# Fitting a helical minibinder to an HxlR-type helix-turn-helix protein

A surface that mixes nonpolar side chains with charged ones asks two things of a binder: to cover the greasy parts, and to leave nearby charges either paired or in water. The site on this target, an HTH hxlR-type domain-containing protein from Lactobacillales, posed that problem for a 93-residue minibinder.

Target sequence: MKEYNIGIEASLDVISGKWKPLILCYIGIGINRNGELLRKIPHISQKVLTEQLKQLINDDILKRTVINEKPLHVEYSFTDYGESLRKILLSLCHWGEIHIDHMNQANDYGVVDVSLFK

Starting binder: MSPERQRLLEILTEVTDEALRERGVDTDEIRDELRALFARMLERKADPYGFLVRTLRIVVNSVMEERDWKAAMSMYLDAGAIVARVRERLAAS

All structures and outcomes here came from computational prediction, and none was measured. Substitutions were made only in the binder, and each variant was compared with its parent, the best design at that point.

## Helix 4 and the middle of helix 3

W69F+K70R lowered predicted affinity. On binder helix 4, Trp69 had rested against target Gly28, Arg86 and Leu90 and hydrogen-bonded to the Arg86 backbone. Phenylalanine, smaller and without a ring NH, kept only the Arg86 packing. Binder Arg70 gave up lysine's contact with target Ile29 and put a like charge near Arg86.

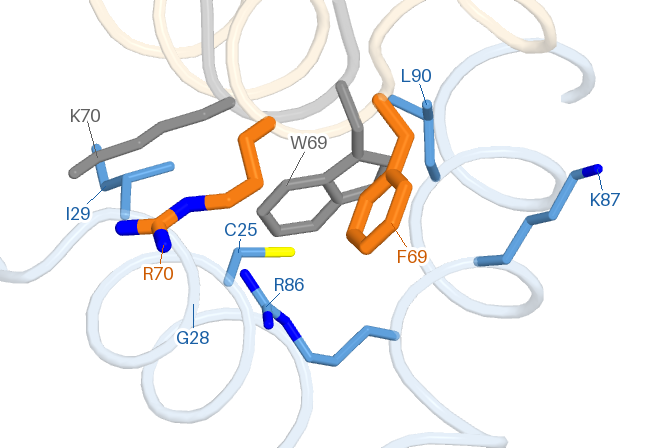
W69F+K70R near target Ile29, Arg86 and Leu90, with old side chains in gray, new ones in orange and target residues in blue. Dashes in these pictures mark polar contacts in a single prediction; some don't hold up in repeat predictions, and the text doesn't count them.

With L37R+N61Q, predicted binding was far weaker. Binder Leu37, on helix 2, had touched target Leu116, and binder Asn61, on helix 3, had touched target His94. The variant could not be placed reliably, so a penalty for adding charge at a nonpolar contact was only one possibility.

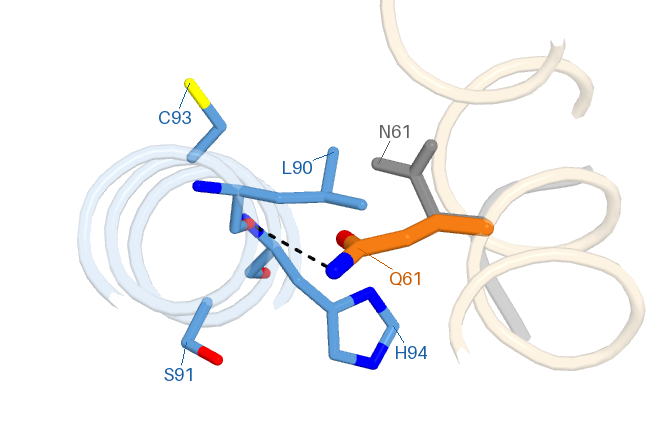
N61Q beside target Leu90, Ser91 and His94.

R57K+I58Y+A72W cut predicted affinity sharply. Binder Arg57 had formed a salt bridge with target Glu97, while binder Ile58 lay against target Glu97 and Asp101, and binder Ala72 against target Leu90. Two new aromatic rings may have crowded the interface, but no dependable complex emerged to show it.

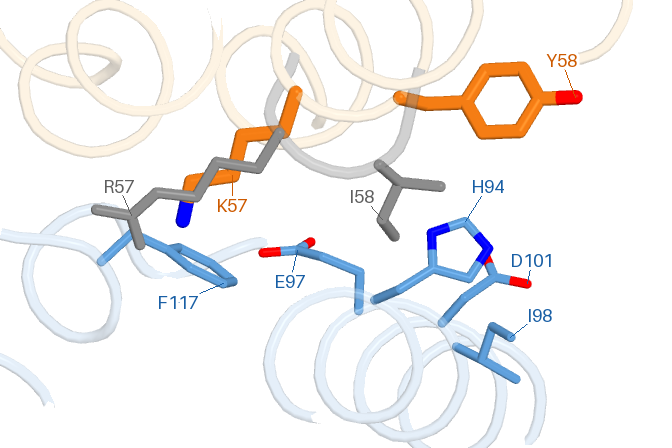
I58Y and R57K near target His94, Glu97 and Asp101.

M41H+N61P strengthened predicted binding and became the parent. Binder Pro61 kept the contact with target His94 and added Leu90, plausibly because its nonpolar ring suited leucine better than an amide did. Binder Ile58 also gained target Ile98, although backbone hydrogen bonds to target Asn107 and Tyr109 disappeared. Binder position 41 made no lasting contact in either form, but neither substitution was tested alone.

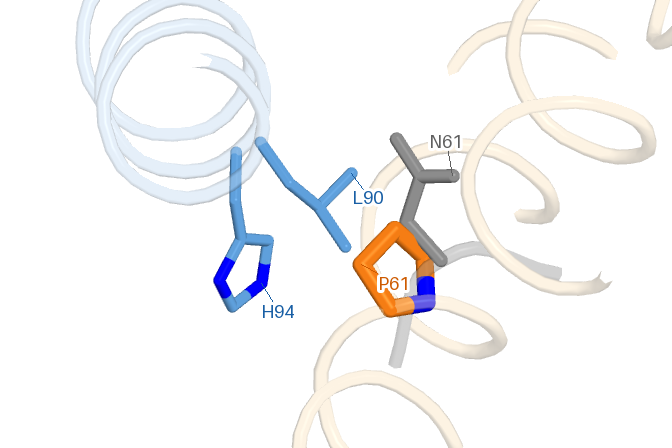
N61P with target Leu90 and His94.

## Along helix 3, with its flanking loop and helix

Predicted affinity fell steeply with G50L+W69I+K70D. Binder Ile69 touched target Arg86 and Lys87 but lost Gly28, Leu90 and the backbone hydrogen bond. Binder Asp70 traded target Ile29 for a salt bridge to Arg86, which apparently did not compensate. The binder's Leu50 found no steady partner.

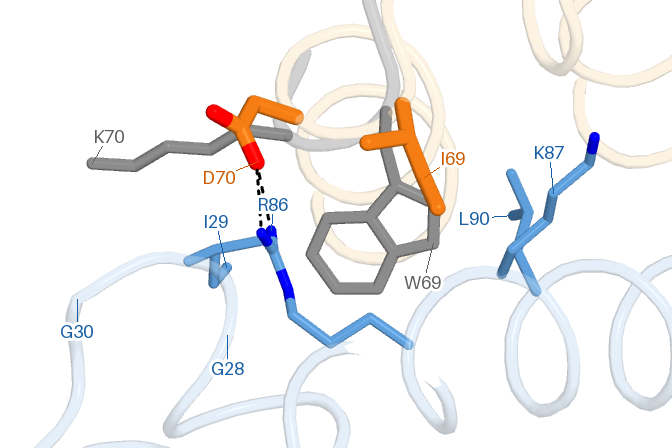
W69I and K70D near target Ile29, Arg86 and Lys87.

K45H+F51N+V53P left predicted binding about the same and was not kept. In the binder's loop, His45 replaced a salt bridge to target Asp101 with hydrogen bonds to Asp101 and Gln105. Binder Asn51 lost phenylalanine's packing against target Asp108, and binder position 53 still had no steady contact. Gains and losses may have cancelled.

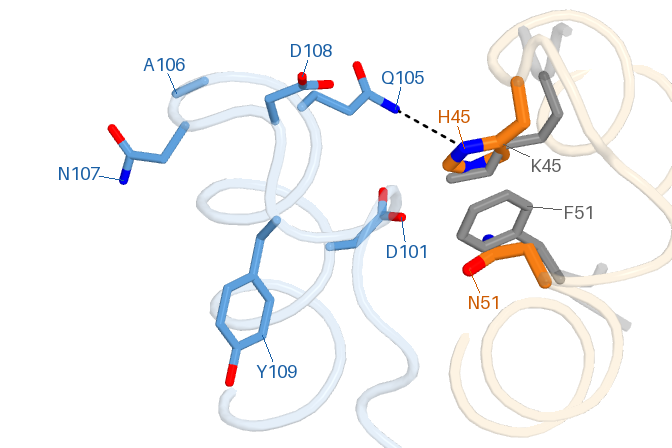
K45H and F51N near target Asp101, Gln105 and Asp108.

P61G+S62D+E65M made predicted binding much weaker. Binder Asp62 hydrogen-bonded to target His94, and binder Met65 spread across target Leu90, Ser91 and His94. However, binder Gly61 only grazed that histidine, and binder Trp69 lost its backbone hydrogen bond and its hold on target Leu90. A flexible glycine may have loosened the fit.

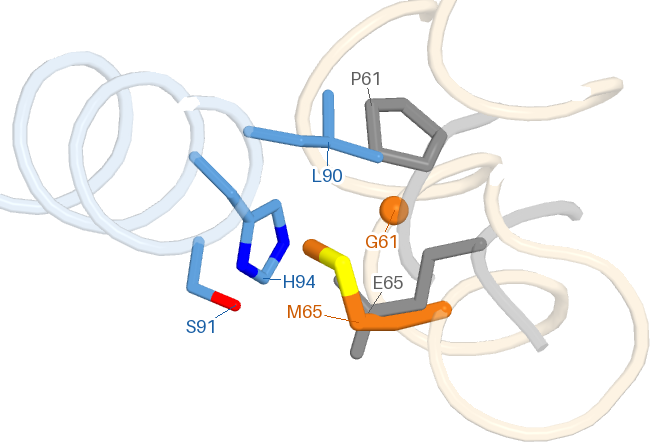
E65M and P61G with target Leu90, Ser91 and His94.

For R54D+R57K+M73W, predicted affinity was far lower. Both binder arginines had paired with target Glu97, and binder Met73 had nestled among target Cys25, Ile29, Leu89 and Leu90. An acid facing an acid, or a bulky ring replacing a pliable chain, could have been responsible, but the modelled placement was too uncertain to tell.

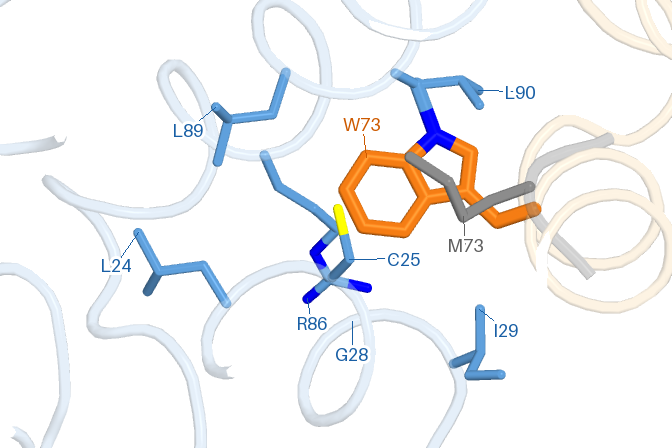
M73W among target Cys25, Ile29, Leu89 and Leu90.

R57H+S62A+E66Q greatly weakened predicted binding. Binder His57 still hydrogen-bonded to target Glu97 but formed no salt bridge, and binder Gln66 lost the bridge to target Lys87. Binder Ala62 gave up a marginal contact with target His94. Losing both charge pairs was a likely cause.

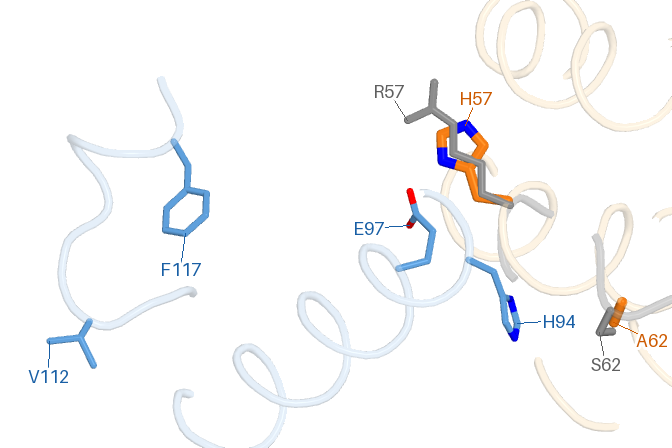
R57H and S62A near target His94 and Glu97.

G50V+F51I+V53L, early in binder helix 3, brought a large drop in predicted affinity. Binder Ile51 lost the contact with target Asp108, binder Val50 merely brushed target Val112, and binder Leu53 had no steady partner. The binder shifted, and its Lys45 parted from target Asp101, so the new aliphatic side chains seemed to offer little in return.

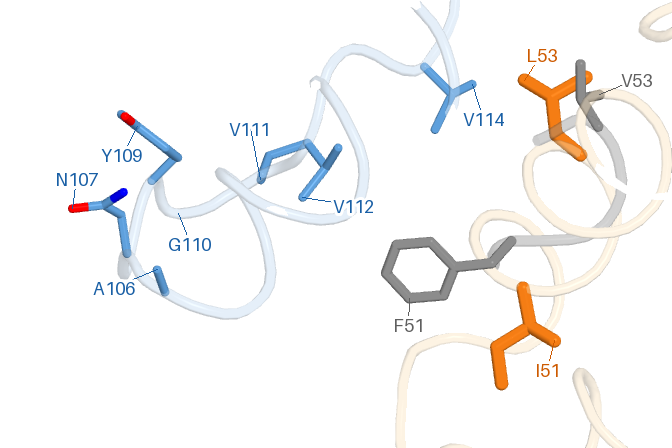
F51I and V53L near target Asn107, Tyr109 and Val112.

## Around target Leu90 and Glu97

E65Q raised predicted affinity and was carried forward. Binder Gln65, on helix 3, kept glutamate's packing against target Leu90 and added a hydrogen bond to target Ser91. A neutral amide of similar length probably cost less to shield from water beside a leucine.

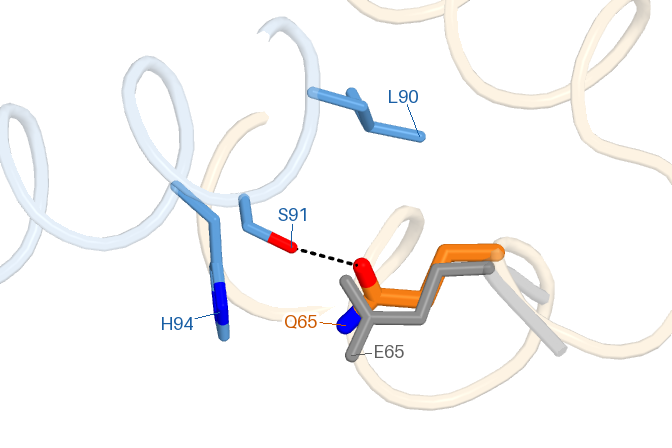
E65Q with target Leu90, Ser91 and His94.

W69I alone gave weaker predicted binding. The isoleucine again touched target Arg86 and Lys87 without reaching Gly28 or Leu90, and could not donate the backbone hydrogen bond. Binder Gln65 also lost its bond to target Ser91. This single substitution suggested that being nonpolar was not enough to replace tryptophan.

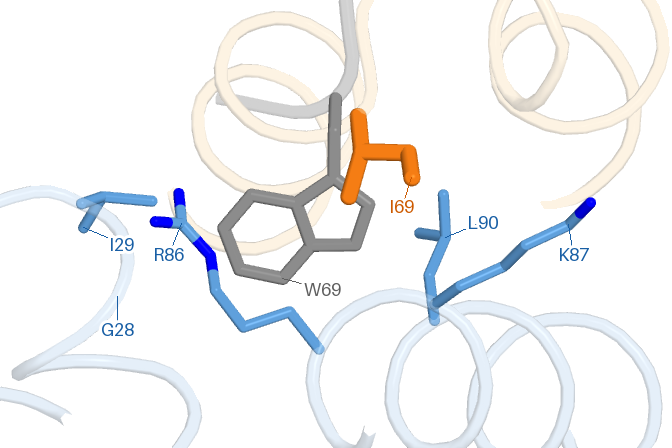
W69I near target Gly28, Arg86, Lys87 and Leu90.

With K70Y+Y76N+L77V, predicted affinity dropped a long way. On helix 4, binder Tyr76 had lain against target Cys93 and hydrogen-bonded to Glu97. Binder Leu77 had covered target Cys25, Tyr26 and Ile29, the last shared with binder Lys70. Shortening two packing side chains may have hollowed out this face, though no trustworthy arrangement was obtained.

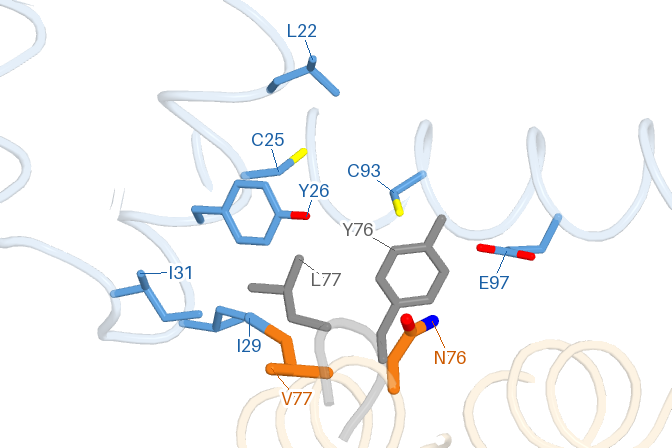
L77V and Y76N near target Cys25, Tyr26, Ile29, Cys93 and Glu97.

R57Y by itself made predicted binding far weaker. Tyrosine still touched target Glu97 but could not pair with its charge. The binder moved, losing contacts as distant as that between its Trp69 and target Gly28, which suggested that the salt bridge helped position the whole interface.

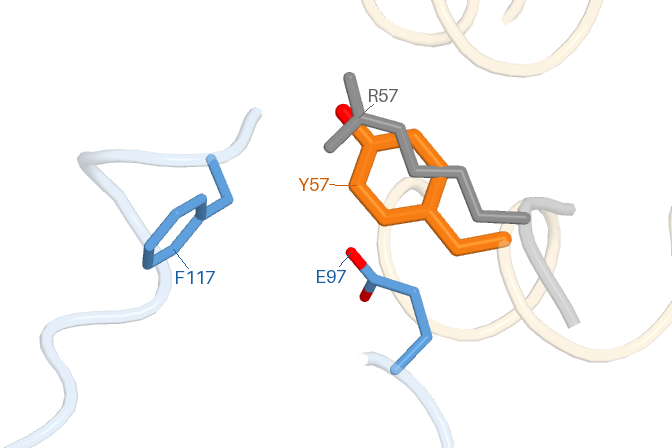
R57Y with target Glu97 and Phe117.

## Facing target His94, Arg86 and Lys87

S62E had little effect on predicted affinity, and the parent stayed. Like serine, the binder's glutamate only skimmed target His94.

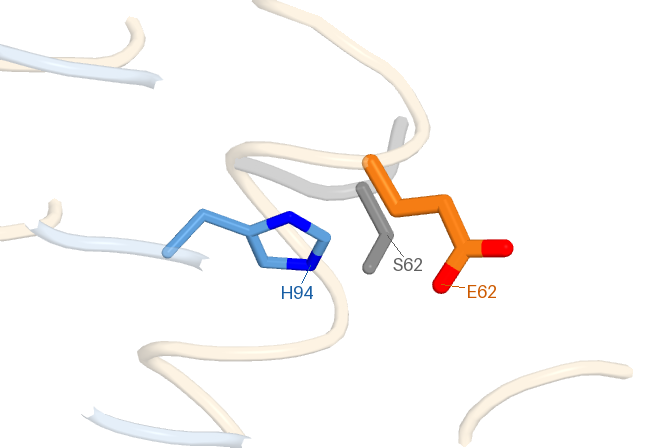
S62E beside target His94.

Predicted binding weakened with W69D. Binder Asp69 formed a salt bridge with target Arg86 and touched Lys87, but left Gly28 and Leu90. Like phenylalanine and isoleucine, it lacked the broad ring and NH donor that together seemed to suit this spot.

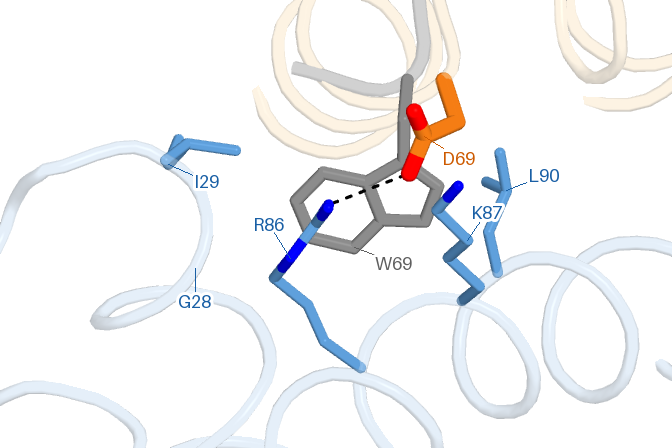
W69D near target Arg86, Lys87 and Leu90.

E66I reduced predicted affinity. The binder's salt bridge to target Lys87 vanished, and isoleucine made no steady contact in its place. Binder Trp69 also lost its hydrogen bond to the target backbone, so part of the cost may have been indirect.

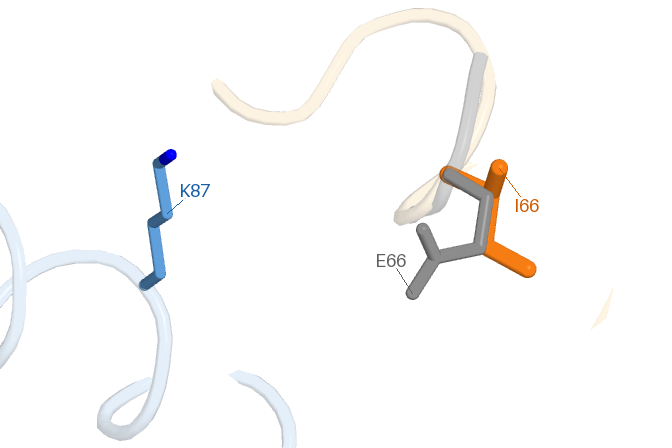
E66I beside target Lys87.

V59G+S62E+E66D gave higher predicted affinity and became the parent. Binder Glu62 now pressed against target His94 and hydrogen-bonded to it, whereas the shorter binder Asp66 hardly reached target Lys87. Binder position 59 had no steady contact before or after. Since S62E alone had been neutral, its companions may have helped it settle against the histidine.

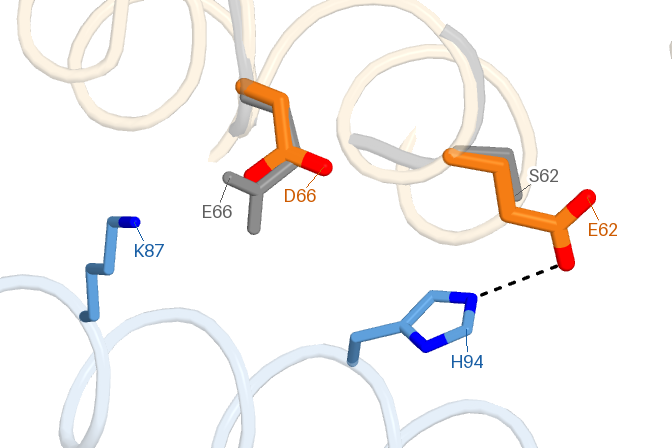
S62E and E66D with target Lys87 and His94.

## The start of helix 3 and the target loop

L52E lowered predicted affinity greatly. In the parent, the backbone of binder Leu52 had hydrogen-bonded to target Asp108. With glutamate that bond was gone, the binder shifted, and the new residue only brushed target Val114. Repulsion from the loop's aspartates was one possible reason.

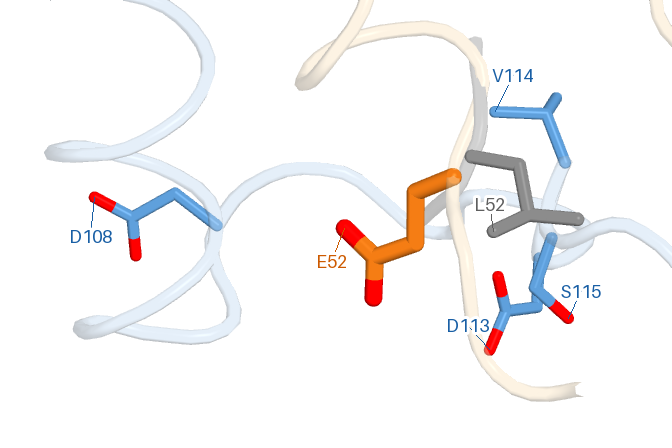
L52E near target Asp108, Asp113 and Val114.

## The whole interface

The best design carried M41H+V59G+N61P+S62E+E65Q+E66D. Its predicted binding was far stronger than that of the start, and its interface was modelled with confidence.

Final binder: MSPERQRLLEILTEVTDEALRERGVDTDEIRDELRALFARHLERKADPYGFLVRTLRIGVPEVMQDRDWKAAMSMYLDAGAIVARVRERLAAS

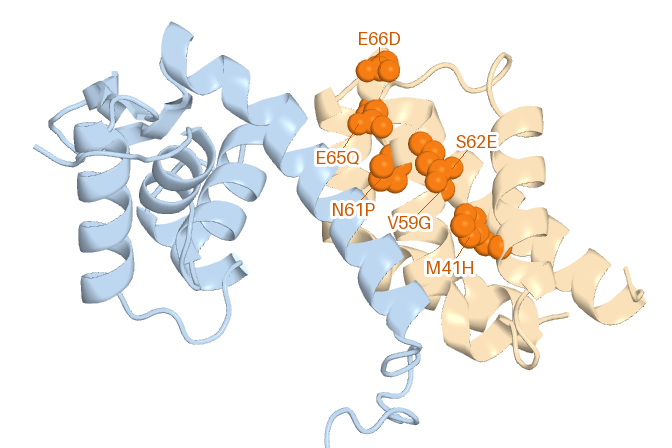
The final complex, with the target in pale blue, the binder in pale orange and side chains that differ from the start as orange spheres.

The predictions favored a largely nonpolar helix 4 face over target Cys25, Ile29, Leu90 and Cys93, supplied by binder Trp69, Met73, Tyr76 and Leu77. The evidence was clearest for tryptophan, as the others were changed only in combinations. Opposite target Glu97 they favored arginine at binder position 57 and, less directly, at 54.

Between these anchors, the preferred binder had Pro61 and a neutral Gln65 against target Leu90, although the hydrogen bond to target Ser91 did not persist in the final model. Binder Glu62 engaged target His94 when accompanied by the binder's Gly59 and Asp66. An acid at binder position 66 was favored, but its salt bridge proved dispensable.

The predictions argued against replacing binder Trp69 or Arg57, putting isoleucine at 66, or putting glutamate at 52, where the binder backbone met target Asp108. New salt bridges to target Arg86 never made up for losing the tryptophan.